Biochemist: This site on the bacterial thiamine biosynthesis protein ThiS mixes acidic and basic side chains with hydrophobic ones and exposed backbone. How does an antibody Fv make up for the water it displaces from such a surface?

The target is: MQVKLRNPKREIEMRGGKTVNRLLDDLELVRESHLVICNGTLVPGDAKLGDDDVIEIRPVISGG

The starting Fv is: VH: EVQLVQSGAEVKKPGSSVKVSCKASGGNFRDYYISWVRQAPGQGLEWMGGIIIIDGDTNYAQKFQGRVTITADESTSTAYMELSSLRSEDTAVYYCARGPKTNPFYLDSWGQGTLVTVSS VL: NFMLTQPHSVSESPGKTVTISCTRSSGSIGIFFVYWYQQRPGSAPTTVIYRDDKRPSGVPDRFSGSIDSSSNSASLTISGLKTEDEADYYCQSLGTYETGIVFGGGTKLTVL

Folding the sequences together gives this model.
Amino acid sequence: MQVKLRNPKREIEMRGGKTVNRLLDDLELVRESHLVICNGTLVPGDAKLGDDDVIEIRPVISGG
Amino acid sequence: EVQLVQSGAEVKKPGSSVKVSCKASGGNFRDYYISWVRQAPGQGLEWMGGIIIIDGDTNYAQKFQGRVTITADESTSTAYMELSSLRSEDTAVYYCARGPKTNPFYLDSWGQGTLVTVSS
Amino acid sequence: NFMLTQPHSVSESPGKTVTISCTRSSGSIGIFFVYWYQQRPGSAPTTVIYRDDKRPSGVPDRFSGSIDSSSNSASLTISGLKTEDEADYYCQSLGTYETGIVFGGGTKLTVL
Repeated sequence: MQVKLRNPKREIEMRGGKTVNRLLDDLELVRESHLVICNGTLVPGDAKLGDDDVIEIRPVISGG
Repeated sequence: EVQLVQSGAEVKKPGSSVKVSCKASGGNFRDYYISWVRQAPGQGLEWMGGIIIIDGDTNYAQKFQGRVTITADESTSTAYMELSSLRSEDTAVYYCARGPKTNPFYLDSWGQGTLVTVSS
Repeated sequence: NFMLTQPHSVSESPGKTVTISCTRSSGSIGIFFVYWYQQRPGSAPTTVIYRDDKRPSGVPDRFSGSIDSSSNSASLTISGLKTEDEADYYCQSLGTYETGIVFGGGTKLTVL
């Protein structure tokens, strides 16, 4: 799966077959401070992610 | 069929800068992720940084932060890498490489390489 | 930060099988995909394996990739060795927060 991150802005490729919460744990990101968008749709922590999904992870506090 | 053609070999003095070009043909240049990778004589591959063409966003390896600048010109389908404060240890072949839209860190097309020699 | 450790050199006879290891020093090898590149002398690298075990079009099926979670390593296996397989081989993967691409130190394959 392609994972788009911020702070800094970067893209990484990771294995799917995991939940949103597991993805955040693997990236060492705090669950409560991040929103996860899968293929353009906001998804909850228990949503399953596949190898071909496009994931965007955004912090809940947007900086300017 | 994506092709990446790099600028020619250069000889530089210590303390100067070098700017290597990478002209892309085929595909849609805006969809490219361009990485720069160097290889010193007899040594392994070393990633320097890359650029997401559509956004202009750059990412640099910590070793090169502050010395490397990666840019792109969409009108000419050309990416550039500039390395400043050159030392003899910077003598290497410099490659540009493309990642496909869905996997930016899979380097599926490589330029021919540009030899940069830094000598006093 | 992490390293990918490869043997410096391996050698084997034509027709035999060789395995090149790639061991990740920190973090799980199972989180990020592994890629393998072949580099012949005087040439740019080319891909022989992507996403752990997949071959690009034109790469012979005697090239295979695998992951071993217990040793935290990836392997490139080349069966039916040919003299044209003599090259340097690099593994590649990603880190969790860092700075793009990490290459292994490279392995020189000699076919004797």

Structural biologist: The structures, and every verdict on whether binding rises, falls or holds, are computed rather than measured. Numbering is sequential along each chain. H: and L: mark the binder's heavy and light chains, and unprefixed residues are the target's.

Biochemist: L:F33 lies against E13, M14 and R15, while L:L94 grazes I12 and E13. Is L:F33D + L:L94Y likely to make the binder stickier?

Structural biologist: No, likely less sticky, so the starting design stays. No reliable pose emerges. Replacing a ring with a carboxylate beside E13 may hurt, as may crowding by tyrosine.

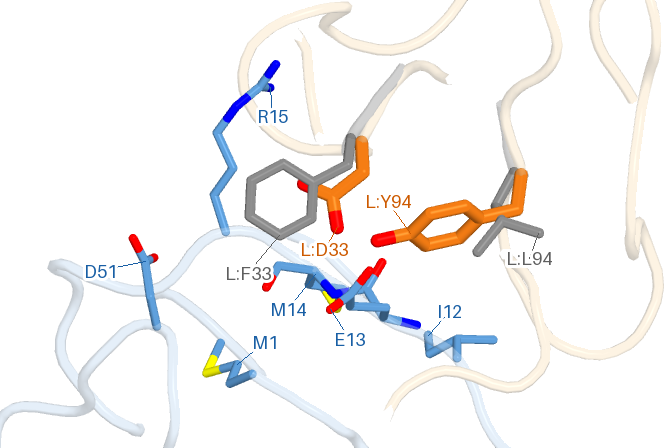
L:F33D + L:L94Y is overlaid on the earlier pose near I12, E13, M14 and R15, with old side chains gray, new ones orange and target residues blue. Each close-up shows one of several predicted models, with close polar atoms joined by dashes; the text goes by what most predictions agree on, which may be fewer bonds.

Biochemist: H:D55 forms a salt bridge with K9 but sits near the like-charged E11. Does H:D55Y weaken binding?

Structural biologist: No, predicted binding looks unaffected, and the mutation is not kept. Tyrosine only brushes both residues, so losing an attraction and a repulsion may cancel out.

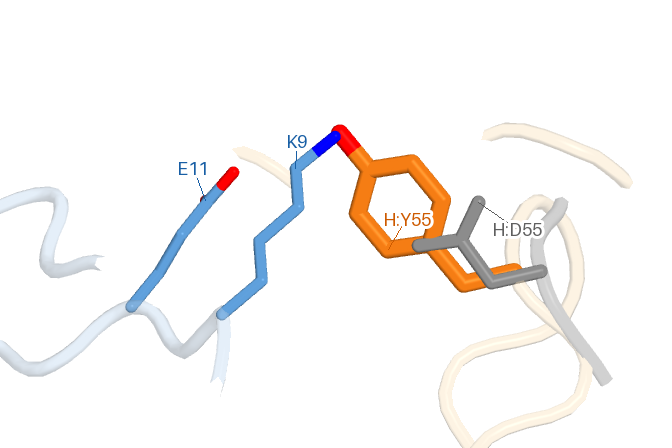
H:D55Y is shown near K9 and E11, with the old binder overlaid on the new pose.

Biochemist: H:Y32 has no stable target contact, and the L:G30 backbone hydrogen-bonds to R15. Describe the change in predicted affinity from H:Y32N + L:G30E.

Structural biologist: It rises, making this the best design so far. Neither position changes its contacts. Elsewhere, H:F105 replaces H:N103 against E13, and H:K101 loses its backbone bond to Q2. These shifts don't clearly explain the gain.

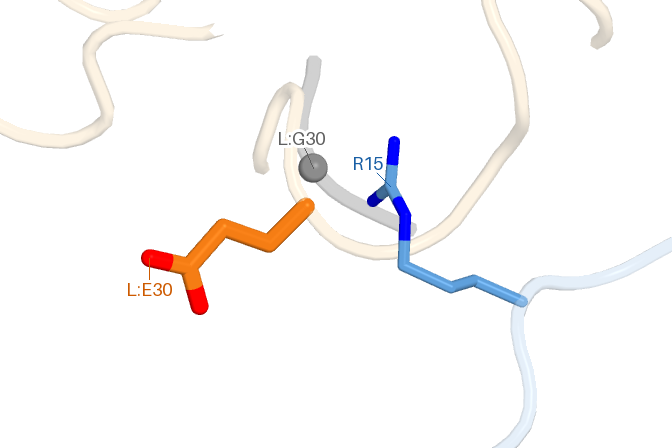
L:G30E is shown beside R15.

Biochemist: L:E30 holds that backbone bond to R15, and L:Y97 now rests on P8 and R10. Is L:E30W + L:Y97E likely to make the binder stickier?

Structural biologist: No, likely less sticky, and both are dropped. The candidate cannot be placed confidently. Lost tyrosine packing or the bulky tryptophan could be responsible.

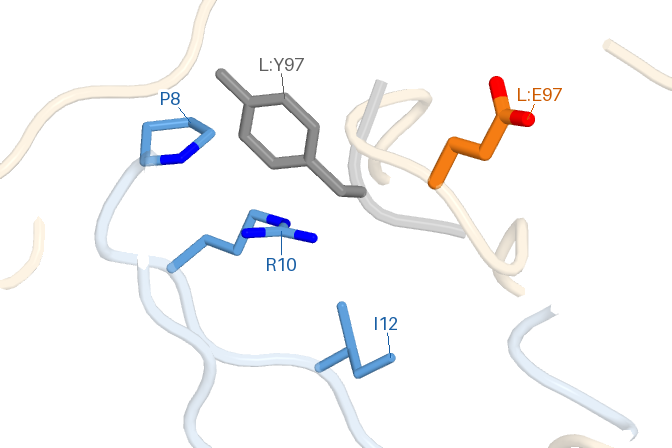
L:Y97E is overlaid on the earlier pose near P8, R10 and I12.

Biochemist: L:F32 packs against M14, and its backbone bonds to R15. Does L:F32R + L:Y97E, again removing the ring beside P8 and R10, weaken binding?

Structural biologist: Yes, predicted binding is far weaker, so neither is kept. The pose is again uncertain. Since both candidates share L:Y97E, the steeper fall suggests that arginine is a poor replacement for the ring against methionine.

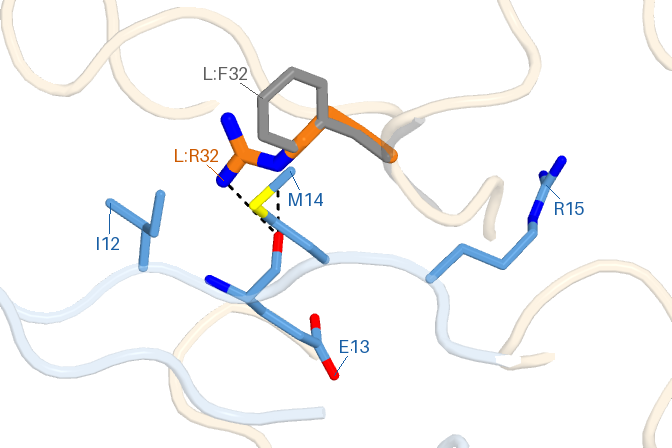
L:F32R is shown with I12, E13, M14 and R15.

Biochemist: H:D55 still pairs with K9 near E11, and L:D52 forms a salt bridge with R15. How does predicted affinity respond to H:D55H + L:D52Q?

Structural biologist: It holds steady, and the pair is set aside. Histidine skims E11, and glutamine lies against R15. H:F105 leaves E11 and I12, and L:I29 loses its bond to R15. Both salt bridges seem dispensable, perhaps because water competes for those charges.

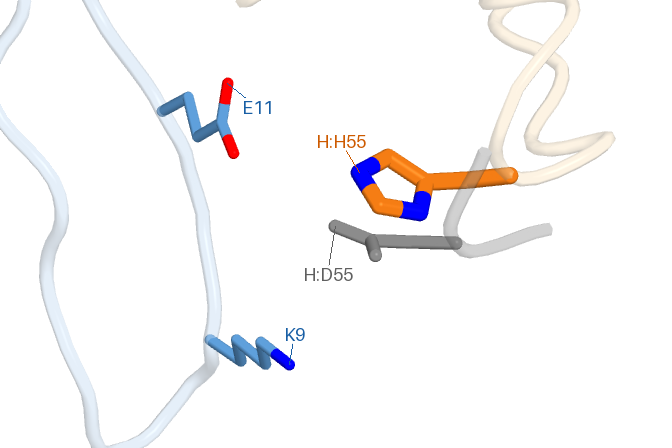
H:D55H is shown with K9 and E11.

Biochemist: H:N103 just reaches E13, and L:Y97 rests on P8 and R10. Is H:N103H + L:Y97R likely to make the binder stickier?

Structural biologist: No, likely unchanged, so neither carries forward. Histidine takes over packing against E13 from H:F105, while arginine only grazes E28. The L:Y97 ring therefore looks replaceable, unless histidine is compensating.

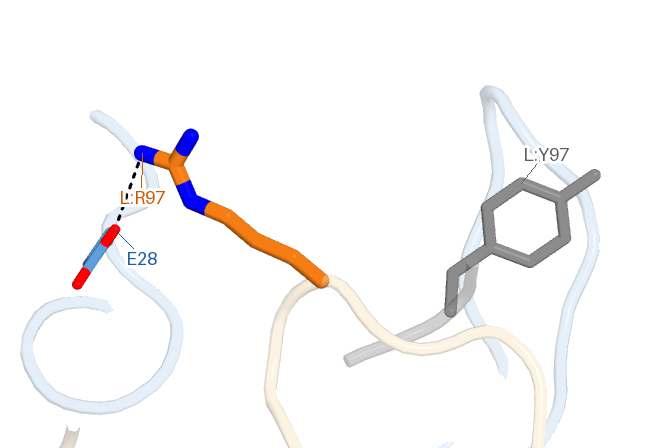
L:Y97R is shown near E28, with the old binder overlaid on the new pose.

Biochemist: H:P104 lightly touches Q2, and L:T96 currently has no consistent partner. Does H:P104I + L:T96I weaken binding?

Structural biologist: No, it strengthens predicted binding, giving a new best design so far. H:I104 packs against E11, and its backbone bonds to Q2. L:I96 covers L27 and E28, and its backbone bonds to R10. L:Y97 gains a hydrogen bond to E28, while H:D55 leaves K9 and E11, and H:F105 leaves E13. Replacing proline frees a backbone NH, and both isoleucines offer nonpolar surface, so either mutation could help.

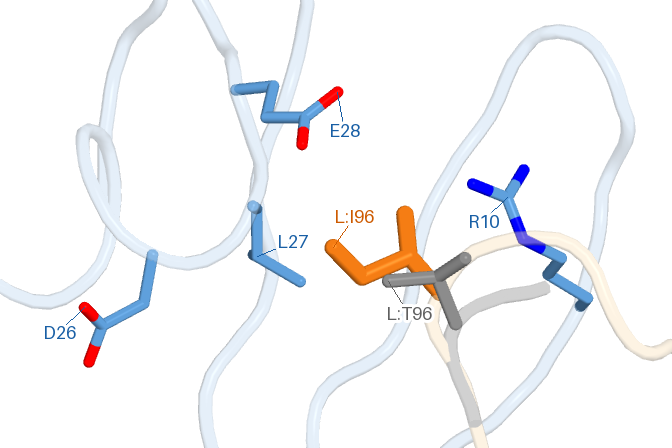
L:T96I is shown with R10, D26, L27 and E28.

Biochemist: H:I52 sits against E11. Describe the change in predicted affinity from H:I52H.

Structural biologist: It holds steady, so isoleucine stays. Histidine keeps the packing and adds a hydrogen bond to E11, while L:I96 slips off E28. The bond may only repay the cost of shedding water.

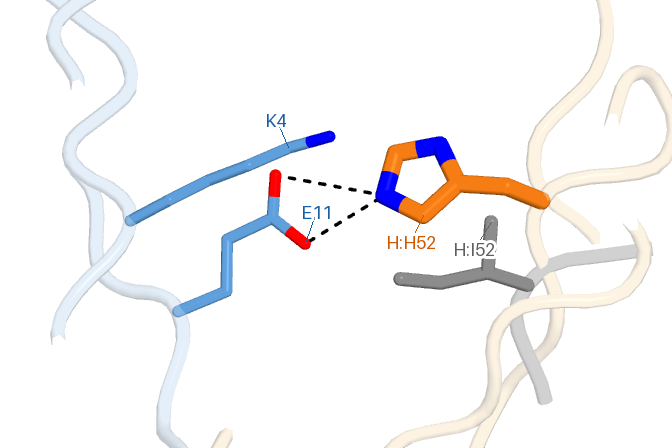
H:I52H is shown with K4 and E11.

Biochemist: H:N59 brushes K9 and R10, and H:N103 now hydrogen-bonds to E13. Is H:N59E + H:N103H likely to make the binder stickier?

Structural biologist: No, likely unchanged, and neither is kept. Glutamate packs against E11 and bonds to its backbone, histidine bonds to the target's D52, and the L:G95 backbone bonds to R10. H:F105 loses its packing against E11 and I12, possibly offsetting those gains.

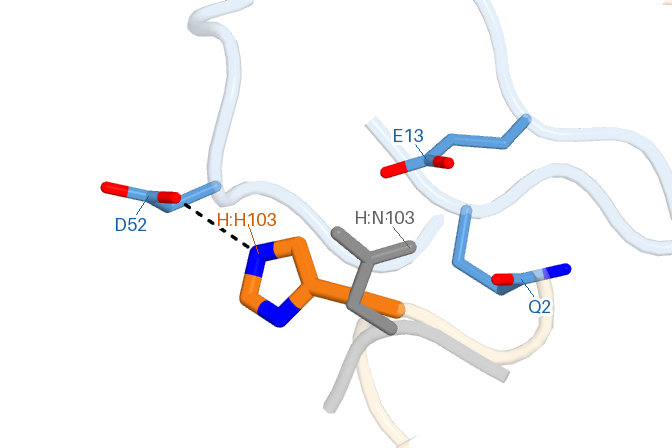
H:N103H is shown with the target's Q2, E13 and D52.

Biochemist: L:I29 and L:I31 both bond to R15 through their backbones, and L:I31 also contacts D26. Does L:I29Y + L:I31L weaken binding?

Structural biologist: No, predicted binding strengthens, and this becomes the best design so far. Those contacts persist, and leucine also reaches M14. H:F105 and L:Y35 settle against E13, although H:N103 and L:E30 lose their hydrogen bonds and L:I96 leaves E28. Leucine's branching may fit methionine better, but tyrosine could contribute too.

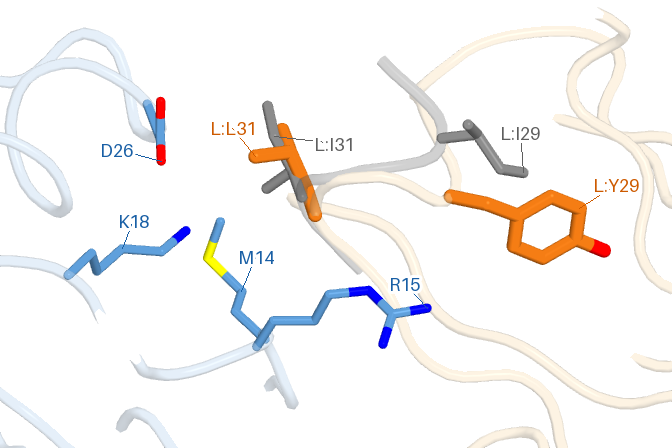
L:I29Y + L:I31L is shown with M14, R15, K18 and D26.

Biochemist: L:F32 still meets M14 and R15, while L:Y35 packs against E13 and hydrogen-bonds to it. What happens to predicted affinity with L:F32R + L:Y35K?

Structural biologist: It falls, and both are dropped. Arginine keeps the backbone bond to R15 but loses M14, which L:I96 now touches at the same time as losing R10. Lysine forms a salt bridge with E13, while L:R51 loses its own. Swapping salt bridges probably cannot repay the lost aromatic packing.

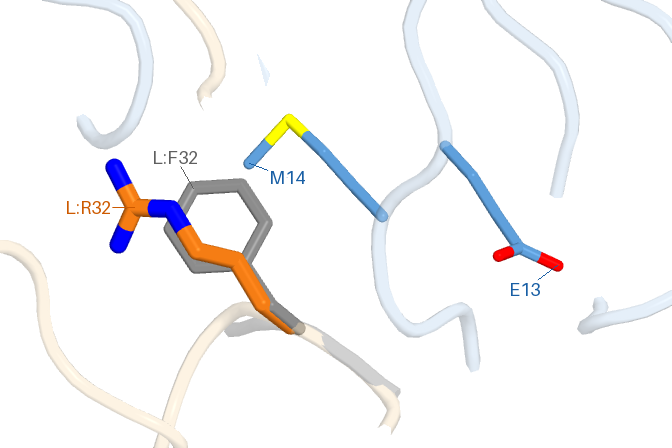
L:F32R is shown with E13 and M14.

Biochemist: H:N103 now only skims Q2 and E13, and L:F32 retains M14 and R15. Is H:N103H + L:F32D likely to make the binder stickier?

Structural biologist: No, likely far less sticky, so neither stays. Histidine bonds to Q2 and the target's D52, and aspartate adds a salt bridge and a hydrogen bond with R15. However, neither L:D32 nor L:L31 packs against M14, and L:Y35 stops packing against E13. H:N103H appears in earlier neutral pairs, so I suspect uncovering M14 is the main cost.

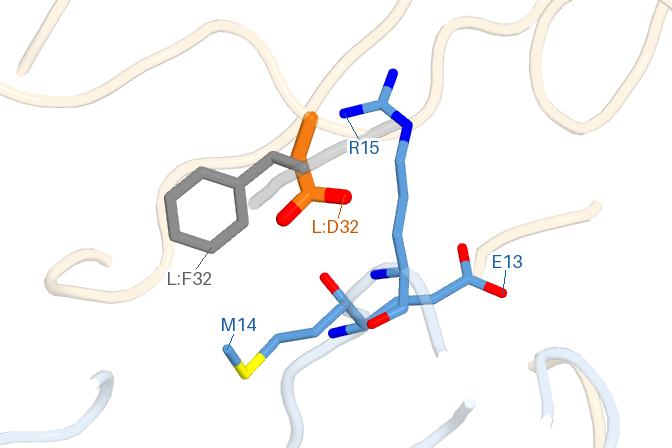
L:F32D is shown with E13, M14 and R15.

Biochemist: L:L94 makes only glancing contact with I12 and E13. Does L:L94S weaken binding?

Structural biologist: No, it strengthens predicted binding, giving the best design so far. Serine lies against E13 and hydrogen-bonds to its backbone. The H:T58 backbone bonds to K9 and L:T99 meets R10, though H:I52 leaves E11 and the like-charged H:D57 approaches it. A small hydroxyl side chain probably lets the loop sit closer to the target's strand.

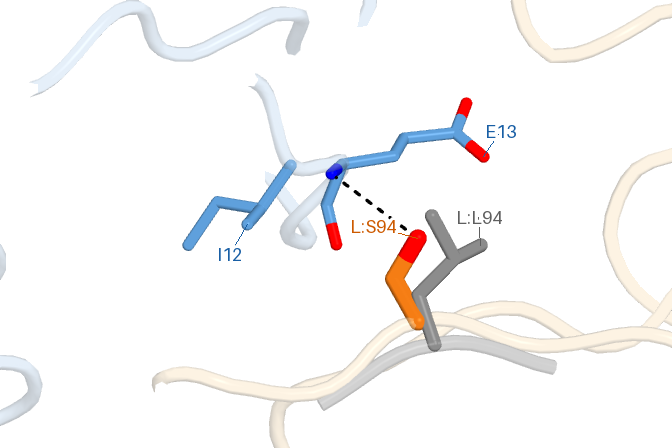
L:L94S is shown with I12 and E13.

Biochemist: H:D55 now grazes K4. L:R51 forms salt bridges with the target's E13 and D52 and bonds to its D51 backbone. Describe the change in predicted affinity from H:D55R + L:R51Q.

Structural biologist: It falls, and the pair is dropped. H:R55 finds no stable partner, glutamine scarcely reaches the three acids, and L:Y97 loses its bond to E28. Removing the positive charge from that acidic cluster is the likelier cause, though the mutations aren't separated.

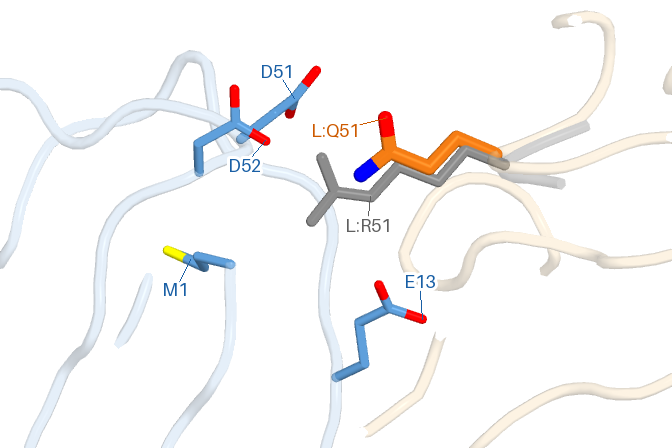
L:R51Q is shown with the target's M1, E13, D51 and D52.

Biochemist: Which design comes out best overall?

Structural biologist: The one carrying H:Y32N + H:P104I + L:I29Y + L:G30E + L:I31L + L:L94S + L:T96I. It is predicted to bind far better than the start, with a confidently modelled interface.

Its sequence is: VH: EVQLVQSGAEVKKPGSSVKVSCKASGGNFRDNYISWVRQAPGQGLEWMGGIIIIDGDTNYAQKFQGRVTITADESTSTAYMELSSLRSEDTAVYYCARGPKTNIFYLDSWGQGTLVTVSS VL: NFMLTQPHSVSESPGKTVTISCTRSSGSYELFFVYWYQQRPGSAPTTVIYRDDKRPSGVPDRFSGSIDSSSNSASLTISGLKTEDEADYYCQSSGIYETGIVFGGGTKLTVL

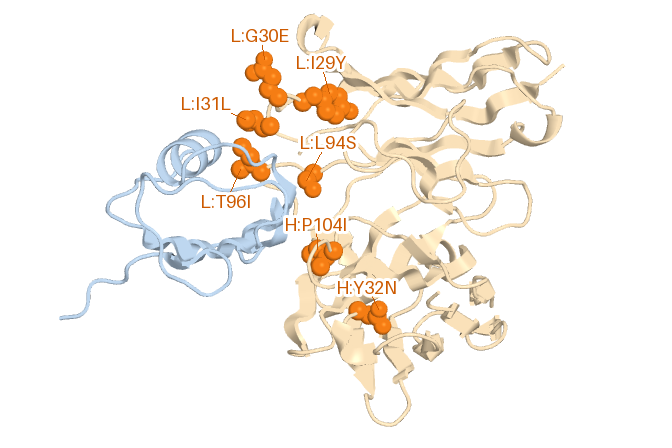
The whole final complex shows the target in pale blue, the binder in pale orange and side chains that differ from the start as orange spheres.

Biochemist: So what does this target want from a binder?

Structural biologist: The predictions favor close packing and backbone hydrogen bonds along K9 to R15. That means aromatic rings at L:F32, L:F33, L:Y35 and H:F105, with aliphatic side chains at L:L31 against M14, L:I96 against L27 and H:I104 against E11. They favor a small hydrogen-bonding residue at L:S94, the only gain traced to a single mutation, and a positive charge at L:R51 facing the target's E13 and D52.

H:I52, H:D55 and H:N103 look more tolerant. Although the evidence comes from paired mutations, the predictions argue against neutralizing L:R51 and, most strongly, against trading the rings over M14 for charged side chains, even when new salt bridges form.